Antibody mutations against a DUF924 domain-containing protein

The target was a DUF924 domain-containing protein from Gammaproteobacteria: MILLDQFTRNIHRNTPKSFAGDAQALALALQAVDSGADRQLPEVARVFMYLPLEHAEDPAMQQRSVAAFEALLESTTDAELRDYLAGTLDYAHRHQAVIARFCRFPHRNHILGRASTAEEAEYLAQPGSGF

The starting antibody Fv, numbered sequentially along each chain, was: VH: QVQLVESGGGVVQPGRSLRLSCAASGFTFSSYSMHWVRQAPGKGLEWVAVIFYDEDKKYYADSVKGRFTISRDNSKNTLYLQMNSLRAEDTAVYYCARSQRKKTYSTGAMDIWGQGTMVTVSS VL: DIQMTQSPSTLSASVGDRVTITCRASQSIIYFLAWYQQKPGKAPKLLIYKASNLQSGVPLRFSGSGSGTEFTLTISSLQPDDFATYYCQQHLLTYTFGQGTKVEIK

Folding the sequences together gives this model.
């Protein structure tokens, strides 16, 4: 449980080419969700399948991400997995809120060579700004 | 029995320093992010600082930034607060508190609290 | 900075009353809100996390609701043990507490 949460955050912070940000991974995630093929995967595999949606700097993809993680939690009965998936849904909501506010992820600015705005710099000084 | 016990409070003059300790027991200390929260007499709760479970990330309230340093020693299951350049407005009961979730930067609510230690800054 | 405003500051109530306390955030905190109870001379005690989840060992008469900027703590039937000060706290960005609501015996 904790290892997967830590793995997800390490991808965001440590590698600019994380598989979660790959355009091909996003296209695959959309195809799986739209066809329903994602529902045939084990719960942990579904989490990885949805990461490209969560990591997209796009409000529509963020809405799809939250909906996907909500459905995954609702369909899961094992108590330990539900606790883990509640955490993944928390991250999905946090990602959506950042895109709603900034239209991009400010914590990526450094690794992507993007200058932060004053508002983004103020945000980045706070706990939890890098997820 | 999960427990946090603060110590090191006392009466000090303005401009002096004091080091608070928080001894943890009954849980895997190194897995949890930890907070200091203070409460001035007759006032509400004020968050002071957080140190994340991996010891690399620390954040402070603006009111204490540059004067206070949070730290931890996982081998001793102990959280610390070094308070330098103390002011009268730092007079408070200081609580240590545990973040609810293990090994995560997604901080939860503060589910375990110590009983607090009183710091009085007066001339 | 996210400001947290509680209302009322003080509330007088009798045993058996339904009590509602409101917490308002200056910007959306989604559901990252906690409620704490504190009695004089004691440490705070967590009651509610993630706006509506009851902490283990907390009586069922306590409940939380809300999302975004507006949240409530409800005590369905006030008991003698419930006379205390209540704090909300956001933990989306930093860890800001509300100023507190004191619930007193009428």
């Amino acid at each position: 449980m904790i290892l997967l949460d830590q793995f997800t955050r390490n991808i965001h912070r440590n590698t600019p080419k994380s598989f979660a940000g790959d355009a091909q991974a996003l296209a695959l995630a959309l195809q799986a969700v739209d066809s329903g093929a994602d529902r045939q995967l084990p719960e942990v595999a579904r989490v990885f399948m949805y990461l490209p949606l969560e990591h997209a700097e796009d409000p529509a993809m963020q809405q799809r991400s939250v909906a996907a993680f909500e459905a995954l939690l609702e369909s899961t009965t094992d108590a330990e997995l539900r606790d883990y998936l509640a955490g993944t849904l928390d991250y999905a909501h946090r990602h959506q809120a950042v895109i709603a506010r900034f239209c991009r992820f400010p914590h990526r600015n450094h690794i992507l060579g993007r200058a932060s705005t004053a508002e983004e710099a103020e945000y980045l000084a706070q706990p939890g700004s890098g997820f | 029995q999960v427990q946090l016990v603060e110590s090191g409070g006392g009466v000090v003059q303005p401009g002096r320093s004091l080091r608070l300790s928080c001894a943890a027991s009954g849980f895997t200390f190194s897995s949890y992010s930890m907070h200091w929260v203070r409460q001035a007499p007759g006032k509400g709760l004020e968050w002071v600082a957080v140190i994340f479970y991996d010891e690399d990330k620390k954040y402070y309230a603006d009111s204490v930034k540059g004067r206070f340093t949070i730290s931890r020693d996982n081998s001793k299951n102990t959280l610390y607060l070094q308070m330098n350049s103390l002011r009268a407005e730092d007079t408070a009961v200081y609580y240590c508190a545990r973040s609810q979730r293990k090994k995560t930067y997604s901080t939860g609510a503060m589910d375990i609290w110590g009983q607090g230690t009183m710091v009085t800054v007066s001339s | 900075d996210i400001q947290m405003t509680q209302s009322p500051s003080t509330l007088s109530a009798s045993v058996g009353d339904r009590v509602t306390i409101t917490c308002r955030a200056s910007q959306s905190i989604i559901y990252f809100l906690a409620w704490y109870q504190q009695k004089p001379g004691k440490a705070p005690k967590l009651l509610i996390y993630k706006a509506s989840n009851l902490q283990s060992g907390v009586p069922l008469r306590f409940s939380g609701s809300g999302s975004g900027t507006e949240f409530t703590l409800t005590i369905s039937s006030l008991q003698p043990d419930d006379f205390a000060t209540y704090y909300c706290q956001q933990h989306l960005l930093t860890y800001t507490f509300g100023q507190g609501t004191k619930v007193e015996i009428k």

All structures and binding changes described here were predicted by a computational model, not observed in experiments.

The first step, light Y31A, ranked far worse than the starting design. Light Tyr31, in CDR-L1, had hydrogen-bonded to target Asp90 and rested against both Asp90 and His93 on a target helix. Alanine has neither the ring nor the hydroxyl. The variant could not be placed reliably on the target, so the loss of those contacts was a likely but unconfirmed cause.

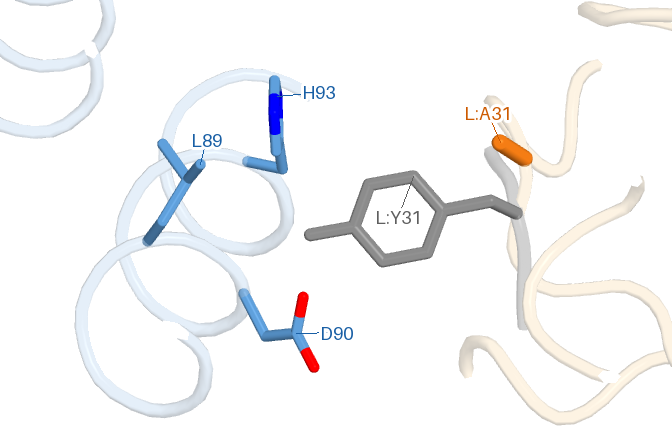
Light Y31A near target Leu89, Asp90 and His93, with the old side chain gray, the new one orange and target residues blue. Each close-up shows one of several predicted models, with close polar atoms joined by dashes; only those that persist from model to model count as bonds in the text.

The neighbouring mutation, light F32Y, was predicted to bind far worse than the start. Light Phe32 had lain against target Asp90 and Arg94. Tyrosine adds only a hydroxyl, which may have lacked room or a hydrogen-bond partner, but the modelled complex was too uncertain to tell.

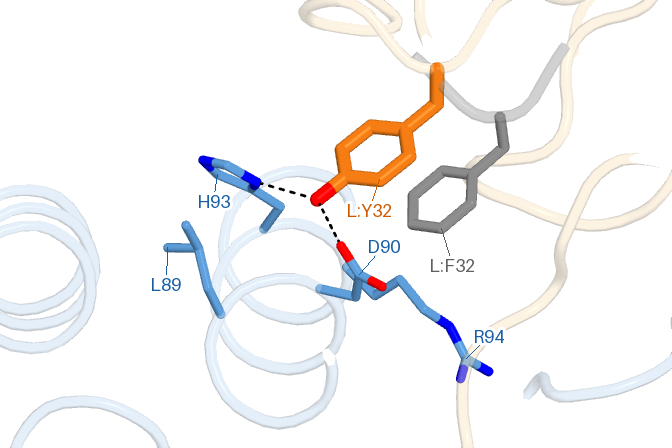
Light F32Y beside target Leu89, Asp90, His93 and Arg94.

In CDR-H2, heavy Y59H scored below the starting design. Heavy Tyr59 had covered target Ala125, Gln126 and Pro127, whereas histidine reached only Pro127. Light Tyr95 also lost contact with that proline. The smaller, more polar ring probably made a poorer cover for this stretch.

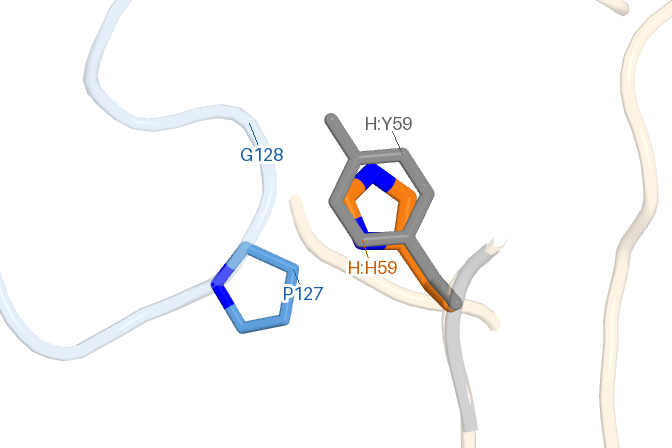
Heavy Y59H near target Pro127 and Gly128, with the old binder superimposed on the new pose.

Light K50F, in CDR-L2, was a far poorer predicted binder than the start. Light Lys50 had formed a salt bridge with target Asp90, and its replacement left no dependable binding arrangement. Exchanging a positive charge for a bulky nonpolar ring presumably deprived the carboxylate of a useful partner.

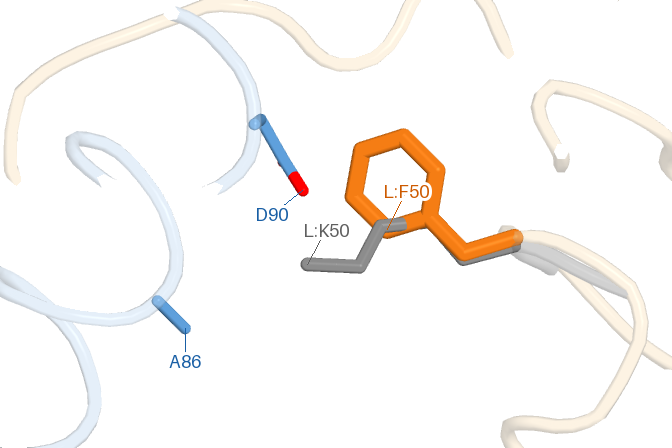
Light K50F overlaid on the earlier design's pose, beside target Ala86 and Asp90.

Heavy T107L, in CDR-H3, ranked better than the start and became the current lead. Heavy Thr107 had made no consistent target contact. Leucine settled against target Pro127 and Gly128, and its backbone hydrogen-bonded to target Arg94. The backbones of light His91 and Leu92 gained bonds to the same arginine. Meanwhile, light Ile30 lost contact with target Ala97, light Thr94 with target Gln126, and light Tyr95 with target Pro127. The longer nonpolar side chain plausibly filled space beside the proline and helped seat both chains around the arginine, whose guanidinium group can donate several hydrogen bonds.

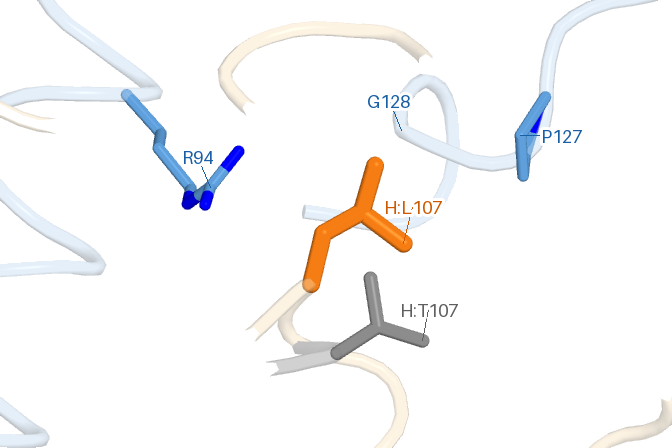
Heavy T107L with target Arg94, Pro127 and Gly128.

Made on this new lead, light L92P in CDR-L3 scored far below it. Light Leu92 had engaged target Arg94 through its backbone. Proline restricts backbone angles and removes the amide hydrogen, so it may have distorted the loop, although no trustworthy structure emerged to show this.

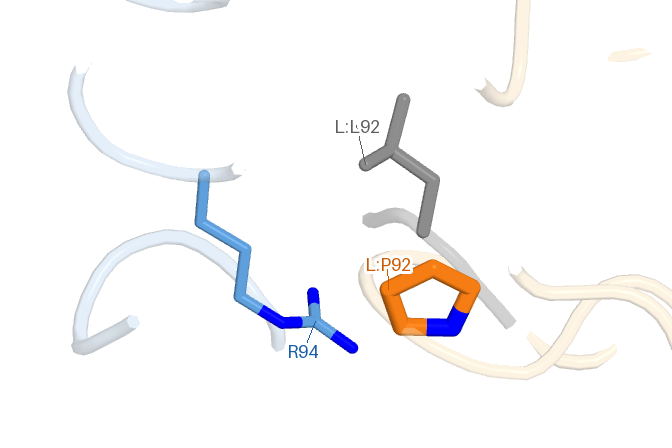
Light L92P overlaid on the earlier design's pose, near target Arg94.

Heavy K103G ranked about level with the current lead and was not kept. Heavy Lys103, in CDR-H3, had only grazed target Asp5 and Gln6, and glycine only grazed target Arg9. The backbone bonds from heavy Leu107, light His91 and light Leu92 to target Arg94 disappeared, while light Ile30 regained target Ala97 and light Tyr95 regained target Pro127. These changes may have offset one another, which cautioned against crediting the arginine bonds alone for the earlier gain.

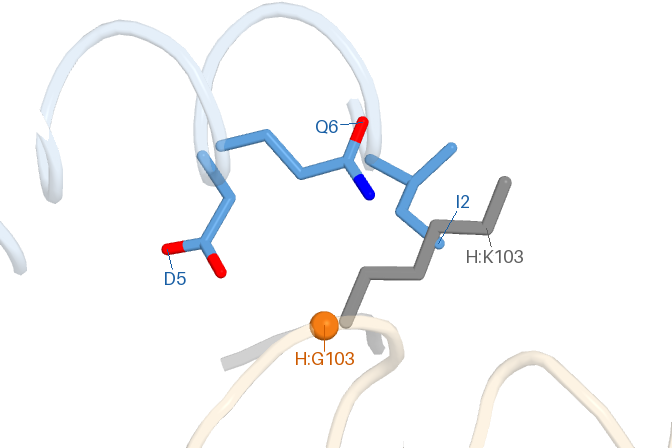
Heavy K103G near target Ile2, Asp5 and Gln6.

At the same position, heavy K103N was predicted to bind about as well as the current lead, which stayed in place. Asparagine traded the faint contacts with target Asp5 and Gln6 for an equally faint one with Arg9. The lysine's charge seemed to contribute little.

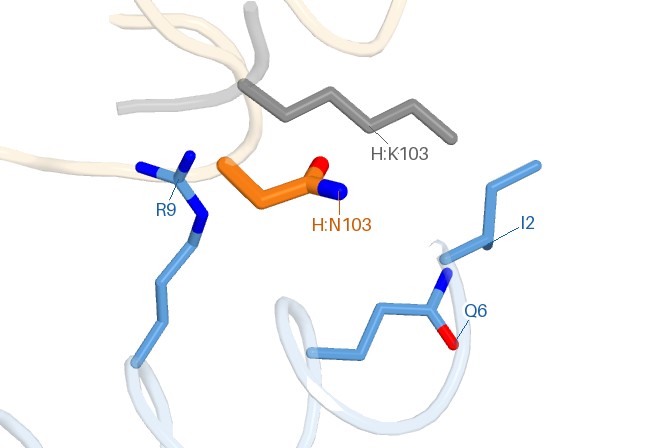
Heavy K103N near target Ile2, Gln6 and Arg9.

The next step, heavy Y59M, ranked far worse than the current lead. Tyrosine had spanned target Ala125 to Pro127, but with methionine the model found no convincing placement. A flexible hydrophobic chain apparently could not substitute for a flat aromatic face, a common partner for proline rings.

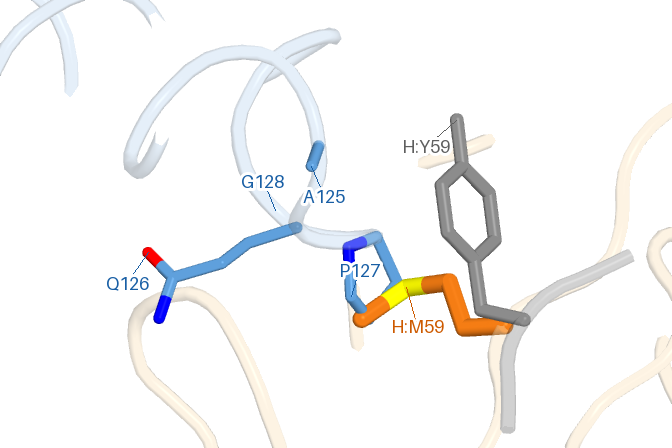
Heavy Y59M overlaid on the earlier design's pose, beside target Ala125 through Gly128.

Heavy Y59F scored about the same as the current lead and was not carried forward. Phenylalanine kept the contacts with target Ala125, Gln126 and Pro127, and heavy Ser106 gained a hydrogen bond to target Arg94. Read alongside histidine and methionine, this suggested that the six-membered aromatic ring mattered and the hydroxyl was dispensable.

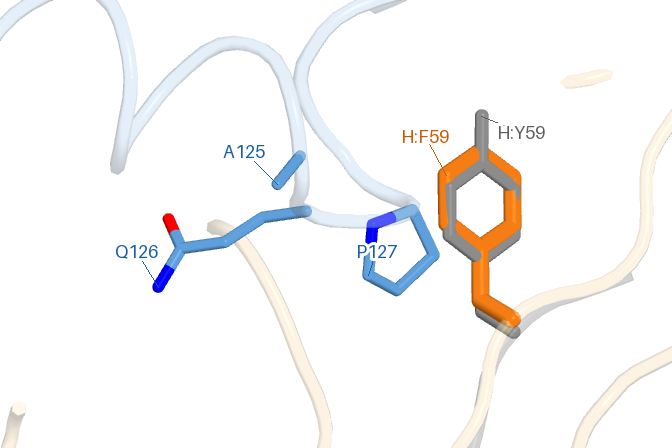
Heavy Y59F with target Ala125, Gln126 and Pro127.

Light T94V, in CDR-L3, was predicted to bind far worse than the current lead. Valine touched target Pro127 as threonine had, and light Phe32 even gained contact with target His93, so the contacts did not explain the drop. Since valine replaces threonine's hydroxyl with a methyl group, one possible reading was that this position needed polarity.

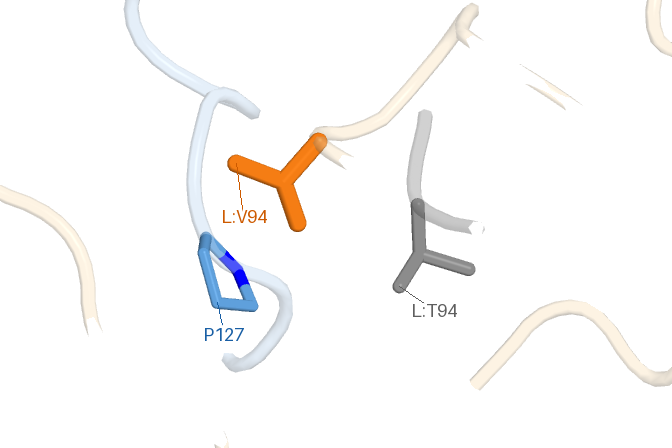
Light T94V beside target Pro127.

Light Y31L was a poorer predicted binder than the current lead. Leucine remained against target His93 but lost both the hydrogen bond and the packing that tyrosine had made with target Asp90. Together with the alanine result, this implied that nonpolar bulk did only part of the tyrosine's job, although neither variant separated the ring from the hydroxyl.

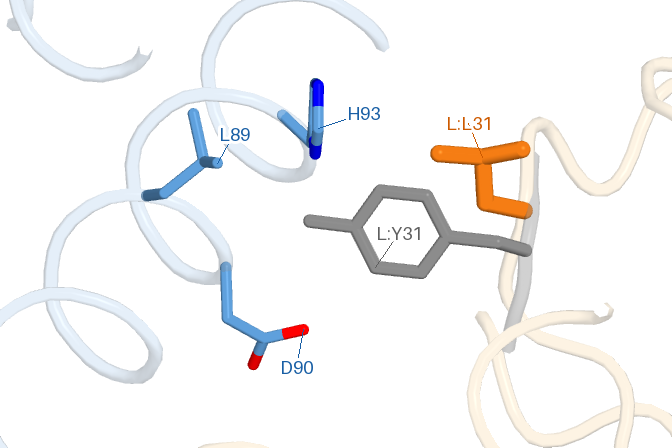
Light Y31L near target Leu89, Asp90 and His93.

Light T94N scored above the current lead and replaced it, with heavy T107L retained. Asparagine kept the contact with target Pro127 and added a hydrogen bond to target Gln126. Elsewhere, heavy Arg101 gained a salt bridge with target Asp83, and light Leu93 lost contact with target Gln126. An amide can both donate and accept hydrogen bonds, and the result fitted the preference for polarity inferred from valine, though the new salt bridge may also have contributed.

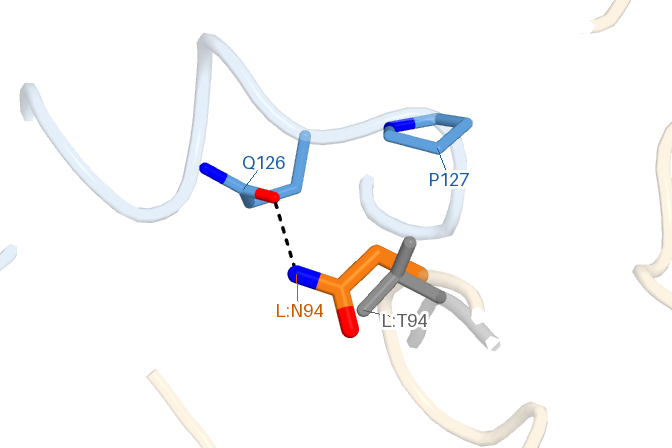
Light T94N with target Gln126 and Pro127.

Heavy K103W ranked about the same as this lead and was not adopted. In the lead, heavy Lys103 now lay against target Arg9 and made a backbone hydrogen bond to it. Tryptophan instead touched target Ile2 and Gln6. With glycine, asparagine and tryptophan all making little difference, the position appeared tolerant of very different side chains.

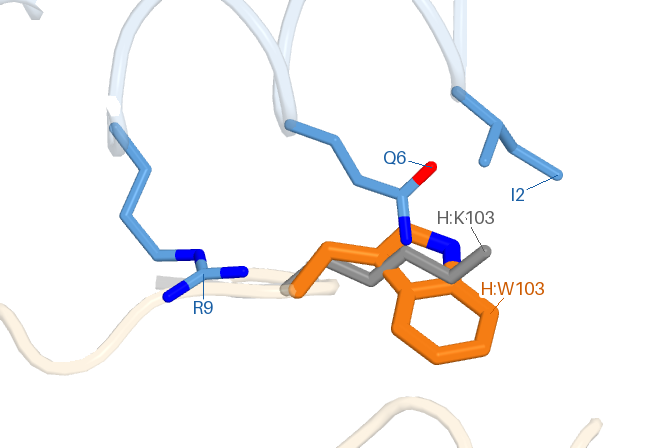
Heavy K103W near target Ile2, Gln6 and Arg9.

The best design overall carried heavy T107L/light T94N, ranked far better than the start and had a confidently predicted interface: VH: QVQLVESGGGVVQPGRSLRLSCAASGFTFSSYSMHWVRQAPGKGLEWVAVIFYDEDKKYYADSVKGRFTISRDNSKNTLYLQMNSLRAEDTAVYYCARSQRKKTYSLGAMDIWGQGTMVTVSS VL: DIQMTQSPSTLSASVGDRVTITCRASQSIIYFLAWYQQKPGKAPKLLIYKASNLQSGVPLRFSGSGSGTEFTLTISSLQPDDFATYYCQQHLLNYTFGQGTKVEIK

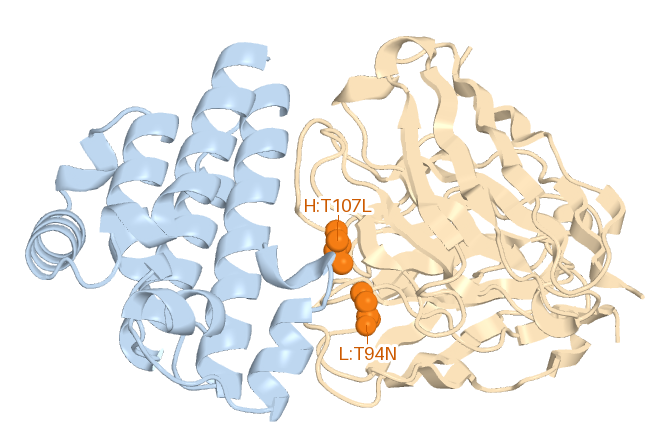
The final complex, with the target pale blue, the binder pale orange and the side chains from heavy T107L/light T94N as orange spheres.

The predictions favored a binder that held two neighbouring parts of this target. On the helix bearing target Asp90, His93 and Arg94, they favored tyrosine at light 31, phenylalanine at light 32 and a positively charged lysine at light 50, with the CDR-L3 backbone able to approach the arginine. Along target Ala125 to Gly128, they favored tyrosine or phenylalanine at heavy 59, a nonpolar leucine at heavy 107 and a polar side chain at light 94, where asparagine did best. Other CDR-H3 contacts, including heavy Arg101 with target Asp83 and heavy Thr104 and Ser106 with target Tyr91, were never tested by mutation, while heavy 103 offered freedom but no gain. The changes to avoid were smaller nonpolar residues at light 31, an added hydroxyl at light 32, a neutral ring at light 50, proline at light 92, valine at light 94 and loss of the six-membered ring at heavy 59.